# An antibody Fv against a winged helix-turn-helix regulator

The starting design was an antibody Fv that sat across helices, strands and a loop of its target, a winged helix-turn-helix transcriptional regulator from unclassified Theionarchaea. All structures and binding outcomes here were computed by a predictive model, not measured.

Target sequence: MTEKEEEECIKILHSKPSWKMLKYLFQNGTARYKDFTLFASTYTLNKRLKEFLKYNLIQHRFVKADTRKEWYELTDKGREIFLLLRKTIAIMEEKEEDEITGKNVISEK

Starting design: VH: EVQLVESGGGLVQPGGSLRLSCAASGFTVDDYYIHWVRQAPGKGLEWVGAIRAIVGETNYADSVKGRFTISADTSKNTAYLQMNSLRAEDTAVYYCARGLPPQSKQAIAYWGQGTLVTVSS VL: DIQMTQSPSSLSASVGDRVTITCRASQVVLYFLAWYQQKPGKAPKLLIYAAFLLQSGVPSRFSGSGSGTDFTLTISSLQPEDFATYYCQQDRSYPWTFGQGTKVEIK

Backbone model:
């Protein structure tokens, strides 16, 4: 994997719209395009969808012609990526065992 | 309120057939994976299979493959487990259950009450 | 198929105890692991999914940890309603498989 490829992946995952879109899909299972419009401009959404499709993080599904339903959903790879990101955040937010409040206030006597 | 209700359990002889029903309310079966899980008396849980009704995709445990068929009828909001060539080891309480978010292969959050199938001579 | 092995098969504990139950997968399942609680005559209830995510409505005394092949369910302070059988289950690949269960009993 080249440095350029590494930087592209980091750029995609680092953006606020990317996190919101992936989180929405994880929590709700499916999304139509309109469900994403709260997260970013049309230009940004179209770019992110193209990138997510390129890396196989999402897939576009549809049902046959008479009652057309279409949606986006996470792939297995997309779910794995989201869970790794979610766990990374959880690790960053873990409190140290020696919290300042534990040192000073209640446990002193 | 999400609810699943199994029916159709009973006593059947070895080699016989039985069809279980899973009536769903509070959600559309077409939007979710529906699972069948069984539990033999005094034993642990065993996944039997699943259906993704909107695309007609099914998967089965090896122990039932070729004998059991999972289907769904969207107009009745009901899933089915057709069990053929039944054996004594198929004796169990059969649960139907629904996954977490729509169209996601993830955990089993909502379970029915179960229906007992007894395979005995 | 991925085999799931729980330890211990049973344990006795008192109200207020910290309880830990372990689950080992025969193959890597990453974070695709769920924990269930089952009481006699009842259907299982989902506690934890994705190894560490708490299901809605489940008390915060329940937590899950681990990744890959080794996982733990922890009950930080056991309550009277927590005496039950607990199952782990991998949802990485079909066929989905459960551990054999861990019965938590009153001491």
């Amino acid at each position: 994997m080249t440095e350029k490829e590494e930087e592209e992946c980091i750029k995609i995952l680092h953006s606020k719209p990317s996190w919101k879109m992936l989180k929405y899909l994880f929590q709700n299972g499916t999304a139509r395009y309109k469900d994403f419009t709260l997260f970013a401009s049309t230009y940004t959404l179209n770019k992110r969808l193209k990138e997510f499709l390129k890396y196989n993080l999402i897939q576009h599904r549809f049902v046959k012609a008479d009652t057309r339903k279409e949606w986006y959903e996470l792939t297995d790879k997309g779910r794995e990526i989201f869970l790794l990101l979610r766990k990374t955040i959880a690790i960053m937010e873990e409190k140290e065992e020696d919290e300042i409040t534990g040192k000073n206030v209640i446990s002193e006597k | 309120e999400v609810q699943l209700v199994e029916s159709g359990g009973g006593l059947v002889q070895p080699g016989g057939s039985l069809r279980l029903s899973c009536a769903a309310s509070g959600f559309t079966v077409d939007d979710y994976y529906i699972h069948w899980v069984r539990q033999a008396p005094g034993k642990g849980l065993e996944w039997v299979g699943a259906i993704r009704a909107i695309v007609g995709e099914t998967n089965y445990a090896d122990s039932v493959k070729g004998r059991f068929t999972i289907s769904a009828d969207t107009s009745k909001n009901t899933a089915y487990l057709q069990m053929n060539s039944l054996r004594a080891e198929d004796t169990a309480v059969y649960y139907c259950a629904r996954g977490l978010p729509p169209q996601s292969k993830q955990a089993i959050a909502y379970w029915g009450q179960g229906t007992l199938v007894t395979v005995s001579s | 198929d991925i085999q799931m092995t729980q330890s211990p098969s049973s344990l006795s504990a008192s109200v207020g105890d910290r309880v830990t139950i372990t689950c080992r997968a025969s193959q890597v399942v990453l974070y695709f692991l769920a924990w269930y609680q089952q009481k006699p005559g009842k259907a299982p209830k989902l506690l934890i999914y994705a190894a560490f995510l708490l299901q809605s409505g489940v008390p915060s005394r329940f937590s899950g940890s681990g990744s890959g092949t080794d996982f733990t369910l922890t009950i930080s302070s056991l309550q009277p309603e927590d005496f039950a059988t607990y199952y782990c289950q991998q949802d990485r690949s079909y066929p989905w498989t459960f551990g054999q269960g861990t019965k938590v009993e009153i001491k």

Numbering runs sequentially along each chain and follows no antibody scheme. Light-chain L30, Y31, F32, A50, F52 and L53 covered the target helix from R79 to K87, and light-chain R92 formed a salt bridge with target E80. The third heavy-chain loop lay against target F26, N28 and T30, with its K105 paired to target D76. The second heavy-chain loop met the target's strands at R61 and W71, with its R52 paired to target E73. This design was the first template, meaning the best design so far, from which each mutant was made and against which it was judged.

## 1. Light-chain Y31L, F32M and Y49W

Predicted affinity rose, and this mutant became the template. Light-chain L31 kept the tyrosine's contacts with target L84 and K87 and added L83. Light-chain M32 held target E80 and L83 but released R79, while light-chain W49 stayed on target F26. The pose shifted, giving heavy-chain S104 a hydrogen bond to target R79 and loosening heavy-chain Q106 from target F26. Aliphatic side chains may fit the helix's leucines better than rings, although no replacement was tested alone.

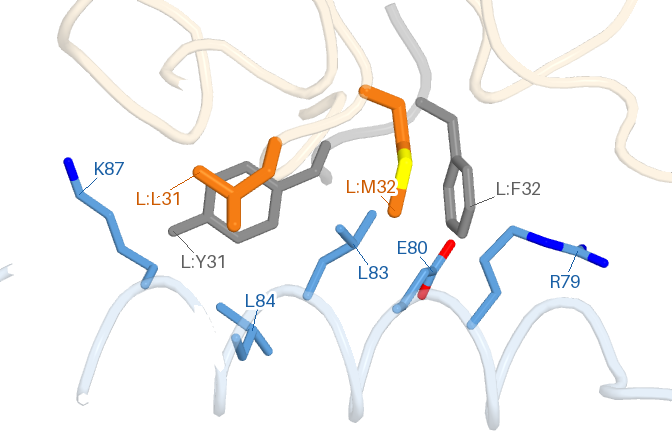
Light-chain Y31L and F32M beside target E80, L83, L84 and K87, with old side chains gray, new ones orange and target residues blue. Dashes in these pictures mark polar contacts in a single prediction; the discussion ignores those that don't recur across predictions.

## 2. Heavy-chain P102L; light-chain F52L and L53P

Predicted affinity fell sharply, and the mutant could not be placed reliably. In the template, heavy-chain P102 touched target N28, light-chain F52 covered target R86, K87 and A90, and light-chain L53 leaned on target R86. Removing the aromatic ring and putting proline beside it may have disrupted that helix contact.

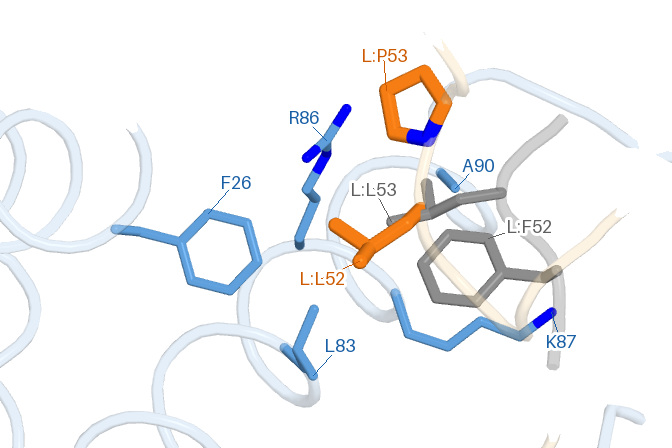
Light-chain F52L and L53P, laid onto the template's pose, near target R86, K87 and A90.

## 3. Heavy-chain Q103Y and Q106E

This pair was predicted to weaken binding. Heavy-chain Y103 added target T30 to the existing G29 contact, and heavy-chain E106 formed a salt bridge with target R79, which the glutamine had only grazed. The Fv moved, and heavy-chain S104 lost its hydrogen bond to that arginine. The new contacts apparently did not repay the rearrangement.

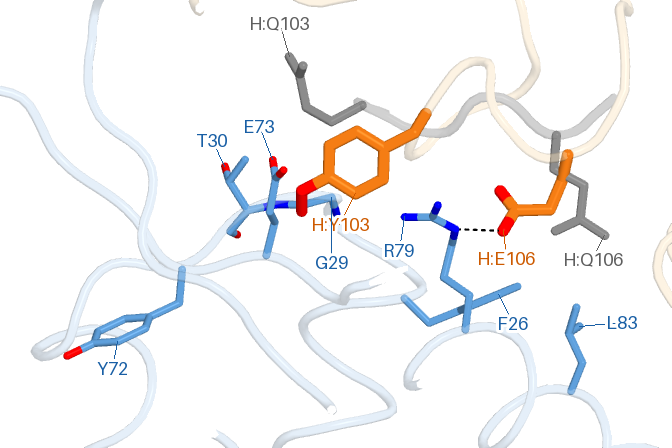
Heavy-chain Q103Y and Q106E near target G29, T30 and R79.

## 4. Heavy-chain S104N; light-chain M32Q

Predicted affinity was lower. Heavy-chain N104 lacked the serine's hydrogen bond to target R79, and light-chain Q32 kept target E80 but lost L83. The shifted pose gave the second heavy-chain loop new contacts with target R61, V63 and K64. A polar amide is probably a poorer partner for target L83 than methionine.

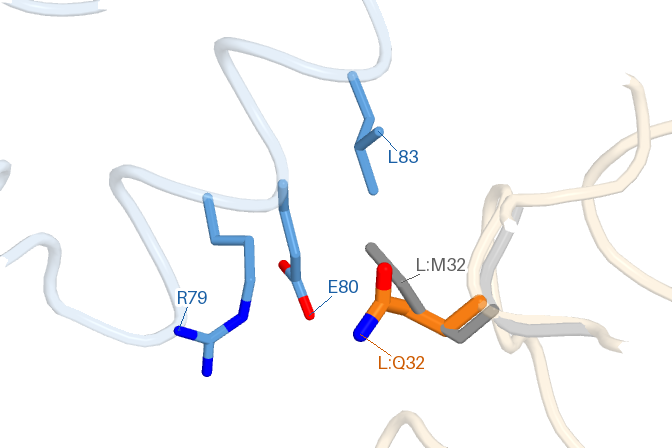
Light-chain M32Q beside target R79, E80 and L83.

## 5. Heavy-chain V55S; light-chain L31W, M32N and L53W

Predicted affinity decreased greatly, with no dependable pose. Heavy-chain V55 had rested on target W71, and the three light-chain residues had lined the target helix. The tryptophans may have crowded that helix, while serine and asparagine offered less nonpolar surface.

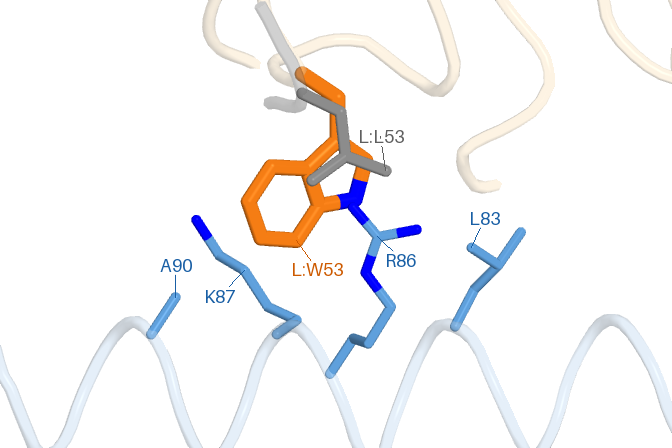
Light-chain L53W near target L83, R86, K87 and A90.

## 6. Heavy-chain R52K, S104Q and K105Y; light-chain F52D

These replacements were predicted to weaken binding severely, and the pose became uncertain. They altered the heavy-chain partners of target E73, R79 and D76 all at once. Tyrosine cannot replace lysine in a salt bridge, and light-chain D52 was unlikely to cover target R86, K87 and A90 as phenylalanine had, despite its complementary charge.

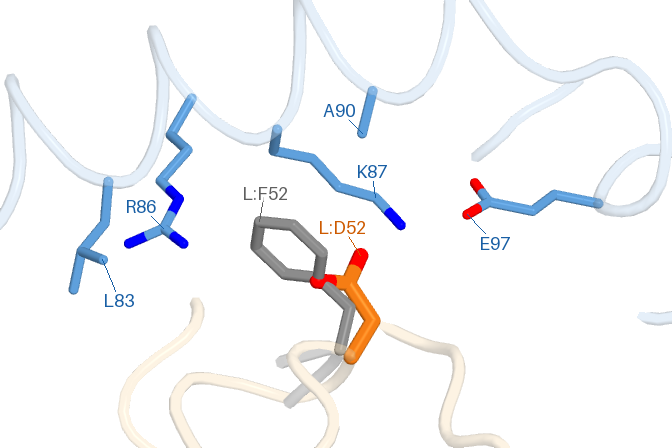
Light-chain F52D, laid onto the template's pose, near target R86, K87 and A90.

## 7. Heavy-chain V29I, T58I and Q106E; light-chain Y94T

Predicted affinity was much lower. Heavy-chain E106 again paired with target R79 in a shifted pose, and heavy-chain S104 again lost its hydrogen bond. The other replaced positions had no consistent target contact before or after, so the contacts do not explain the size of the loss.

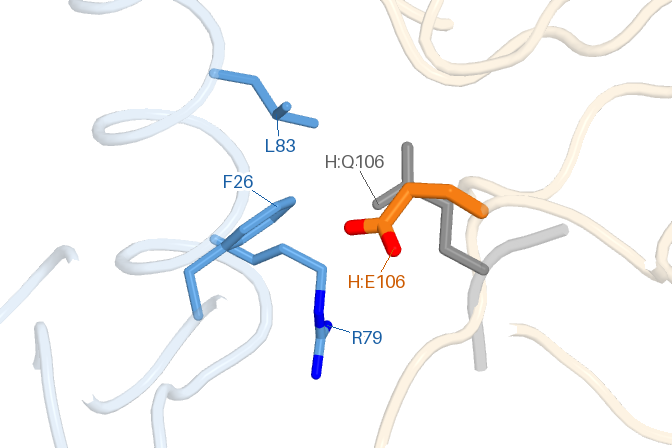
Heavy-chain Q106E near target F26, R79 and L83, with the template laid onto the new pose.

## 8. Heavy-chain K105R; light-chain L53K

Predicted affinity fell steeply, and no reliable complex emerged. Heavy-chain R105 kept the charge that had paired with target D76, though in a different shape. Light-chain K53 put a positive charge where leucine had rested on target R86, so repulsion may have contributed.

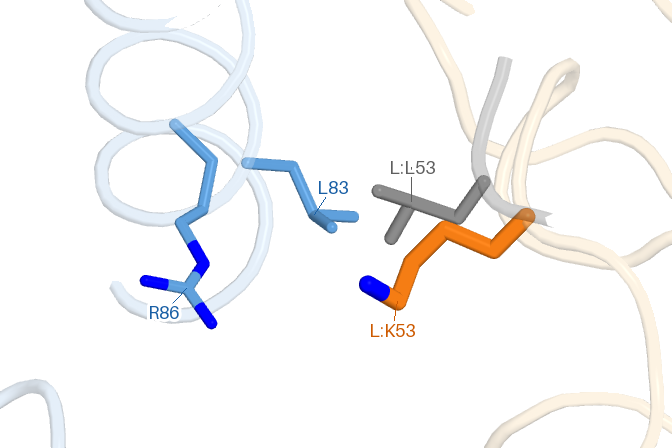
Light-chain L53K beside target L83 and R86.

## 9. Heavy-chain E57T, S104H and K105F; light-chain L30S

This mutant had far lower predicted affinity and no trustworthy placement. In the template, heavy-chain E57 and K105 formed salt bridges with target R61 and D76, heavy-chain S104 bonded to target R79, and light-chain L30 touched target E80. Removing both bridging charges is a plausible cause.

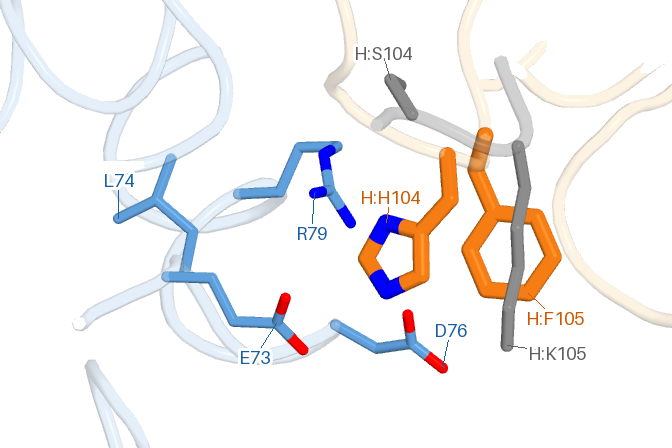
Heavy-chain S104H and K105F, laid onto the template's pose, near target D76 and R79.

## 10. Heavy-chain P102L, Q103T and K105S

Predicted affinity decreased sharply. Heavy-chain residue 102 moved from target N28 to Q27. Heavy-chain T103 and S105 only brushed target R79, giving up the contacts with target G29 and D76. In the shifted pose, that arginine lost heavy-chain S104 and met light-chain M32 and D91. Its new salt bridge with the aspartate apparently could not compensate for the heavy-chain losses.

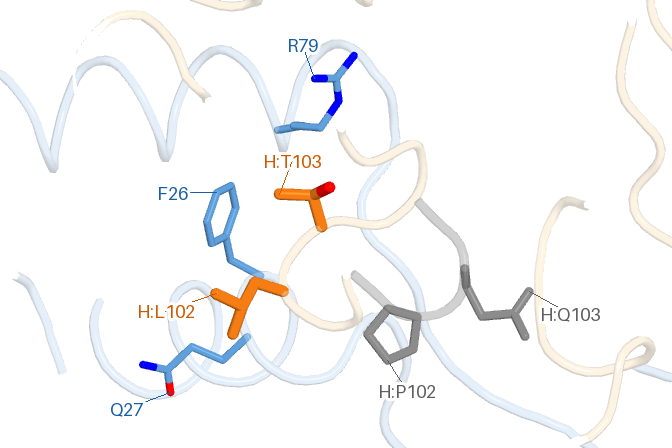
Heavy-chain Q103T and P102L near target F26, Q27 and R79, with the template laid onto the new pose.

## 11. Heavy-chain I54V, P102R and Q103N; light-chain L31V

Predicted affinity fell. The shorter heavy-chain V54 scarcely reached target W71, and heavy-chain R102 and N103 loosened from target N28 and G29. Light-chain V31 kept the leucine's partners, and the light chain gained helix contacts as the pose moved. This suggests that the cost lay in the heavy chain.

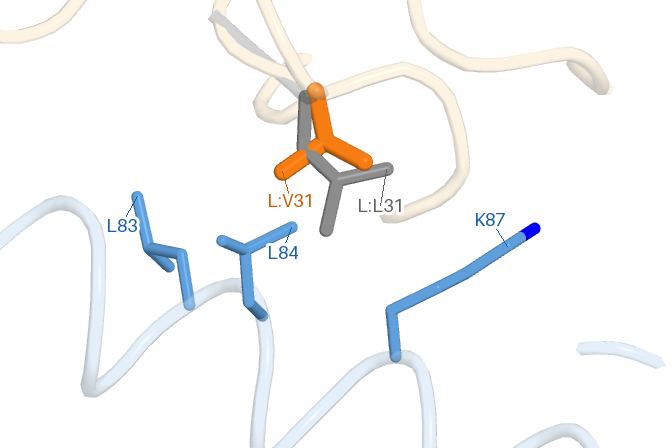
Light-chain L31V near target L83, L84 and K87, with the template laid onto the new pose.

## 12. Heavy-chain P102Q and Q106D

Together these were predicted to weaken binding. Heavy-chain Q102 lay on target F26 and Q27 instead of N28. Heavy-chain D106 formed a salt bridge with target R79, which lost its bond to heavy-chain S104 as the pose shifted. As with glutamate, the ion pair may not have repaid the cost of taking a charge out of water.

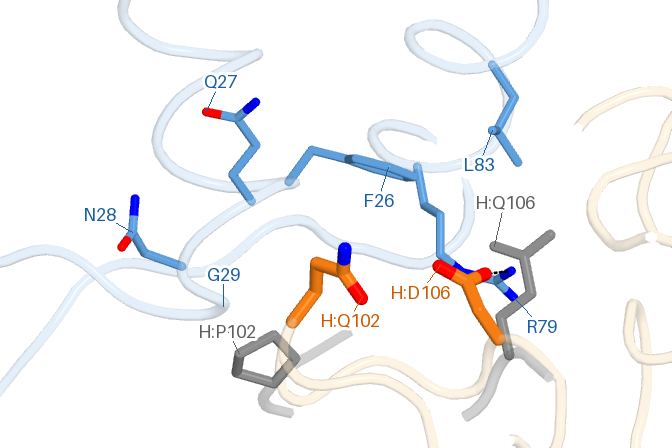
Heavy-chain P102Q and Q106D near target F26, Q27, N28 and R79.

## 13. Heavy-chain R52E; light-chain L31A

Predicted affinity was far lower, and the pose was unresolved. Heavy-chain R52 had sat near the like-charged target R61 while pairing with target E73. Reversing its charge might ease the first encounter but would make the second repulsive. Light-chain A31 also lacked the leucine's reach toward target L83, L84 and K87.

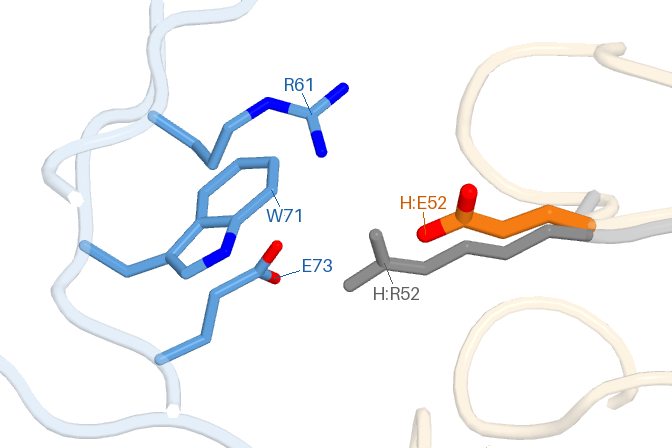
Heavy-chain R52E, laid onto the template's pose, near target R61, W71 and E73.

## 14. Heavy-chain S104W; light-chain W49Y

Predicted affinity decreased. Heavy-chain W104 traded the serine's hydrogen bond for packing against target F26, L74 and R79, while light-chain Y49 still met target F26. The pose moved, and heavy-chain Q103 left target G29. The bulky indole may have displaced the loop.

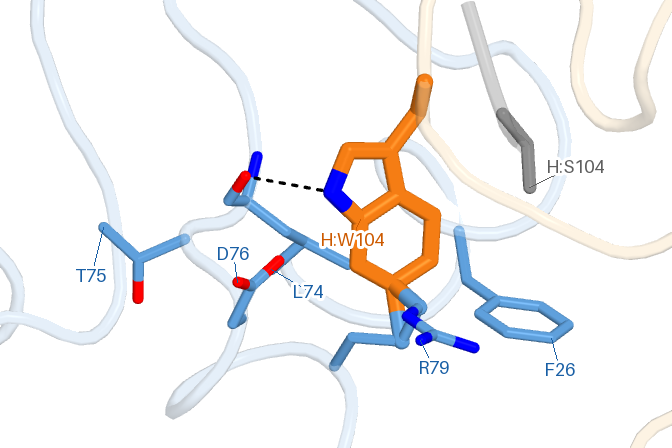
Heavy-chain S104W near target F26, L74 and R79.

## 15. Heavy-chain I54L and P101L

Predicted affinity increased, and both replacements entered the template. Heavy-chain L54 preserved the contact with target W71. In a shifted pose, heavy-chain L101 settled against target F26, which proline had hardly reached. Better cover of that ring is a plausible explanation, though the two effects were not separated.

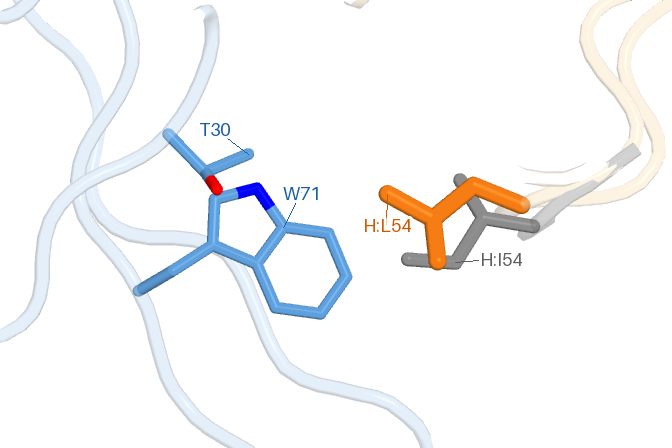
Heavy-chain I54L beside target T30 and W71.

## 16. Heavy-chain S104N and Q106N; light-chain L30M and W49Y

This set was predicted to strengthen binding and was kept. Heavy-chain N106 hydrogen-bonded to target R79, which heavy-chain S104 and Q106 had only grazed in the new template. Heavy-chain N104 made glancing contacts, light-chain M30 loosened from target E80, and light-chain Y49 left target F26. Heavy-chain K105 also came near the like-charged target R79. The neutral hydrogen bond may have outweighed these costs. Heavy-chain S104N and light-chain W49Y had each appeared in a rejected mutant, so a group's outcome need not apply to every member.

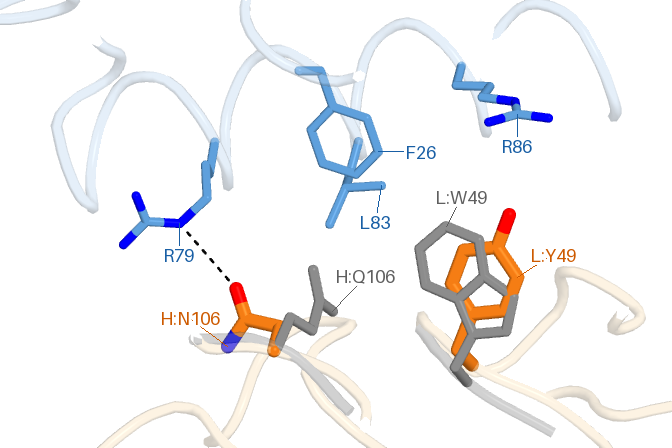
Heavy-chain Q106N and light-chain W49Y near target F26, R79 and R86.

## The resulting design

Mutant 16 was the best overall, with far higher predicted affinity than the start and a confidently modelled interface. It carried heavy-chain I54L, P101L, S104N and Q106N and light-chain L30M, Y31L and F32M. Light-chain position 49 had returned to tyrosine.

Final design: VH: EVQLVESGGGLVQPGGSLRLSCAASGFTVDDYYIHWVRQAPGKGLEWVGAIRALVGETNYADSVKGRFTISADTSKNTAYLQMNSLRAEDTAVYYCARGLLPQNKNAIAYWGQGTLVTVSS VL: DIQMTQSPSSLSASVGDRVTITCRASQVVMLMLAWYQQKPGKAPKLLIYAAFLLQSGVPSRFSGSGSGTDFTLTISSLQPEDFATYYCQQDRSYPWTFGQGTKVEIK

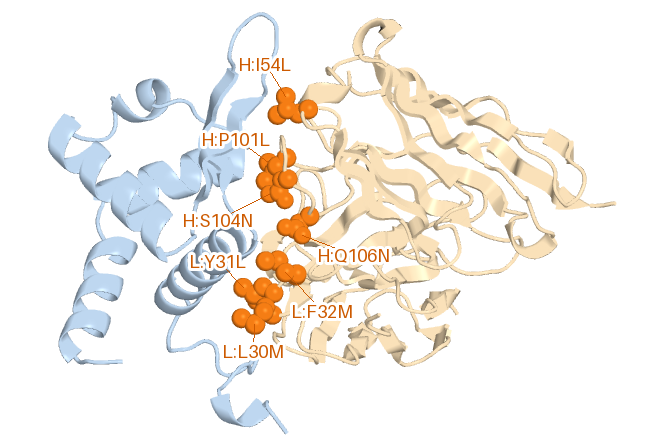
The whole final complex, with the target pale blue, the binder pale orange and side chains that differ from the start as orange spheres.

## What this target wants from a binder

Replacements always came in groups, so preferences at single positions are inferences. Along the target helix from E80 to A90, the predictions favored nonpolar cover: light-chain L31 and M32 around target L83, aromatic light-chain F52 over target R86, K87 and A90, and light-chain L53 beside it. They also favored heavy-chain leucines at 54 and 101, against target W71 and F26, and heavy-chain P102 and Q103 against target N28 and G29.

The favored polar contacts were salt bridges from heavy-chain R52 and K105 to target E73 and D76, another from light-chain R92 to target E80, and a hydrogen bond from neutral heavy-chain N106 to target R79.

The predictions disfavored every mutant with an acid at heavy-chain 106, a large side chain at heavy-chain 104, an amide at light-chain 32 or a replacement of heavy-chain P102. They argued most strongly against disturbing heavy-chain R52 or K105, or light-chain F52 or L53, since every mutant that did so had much lower predicted affinity.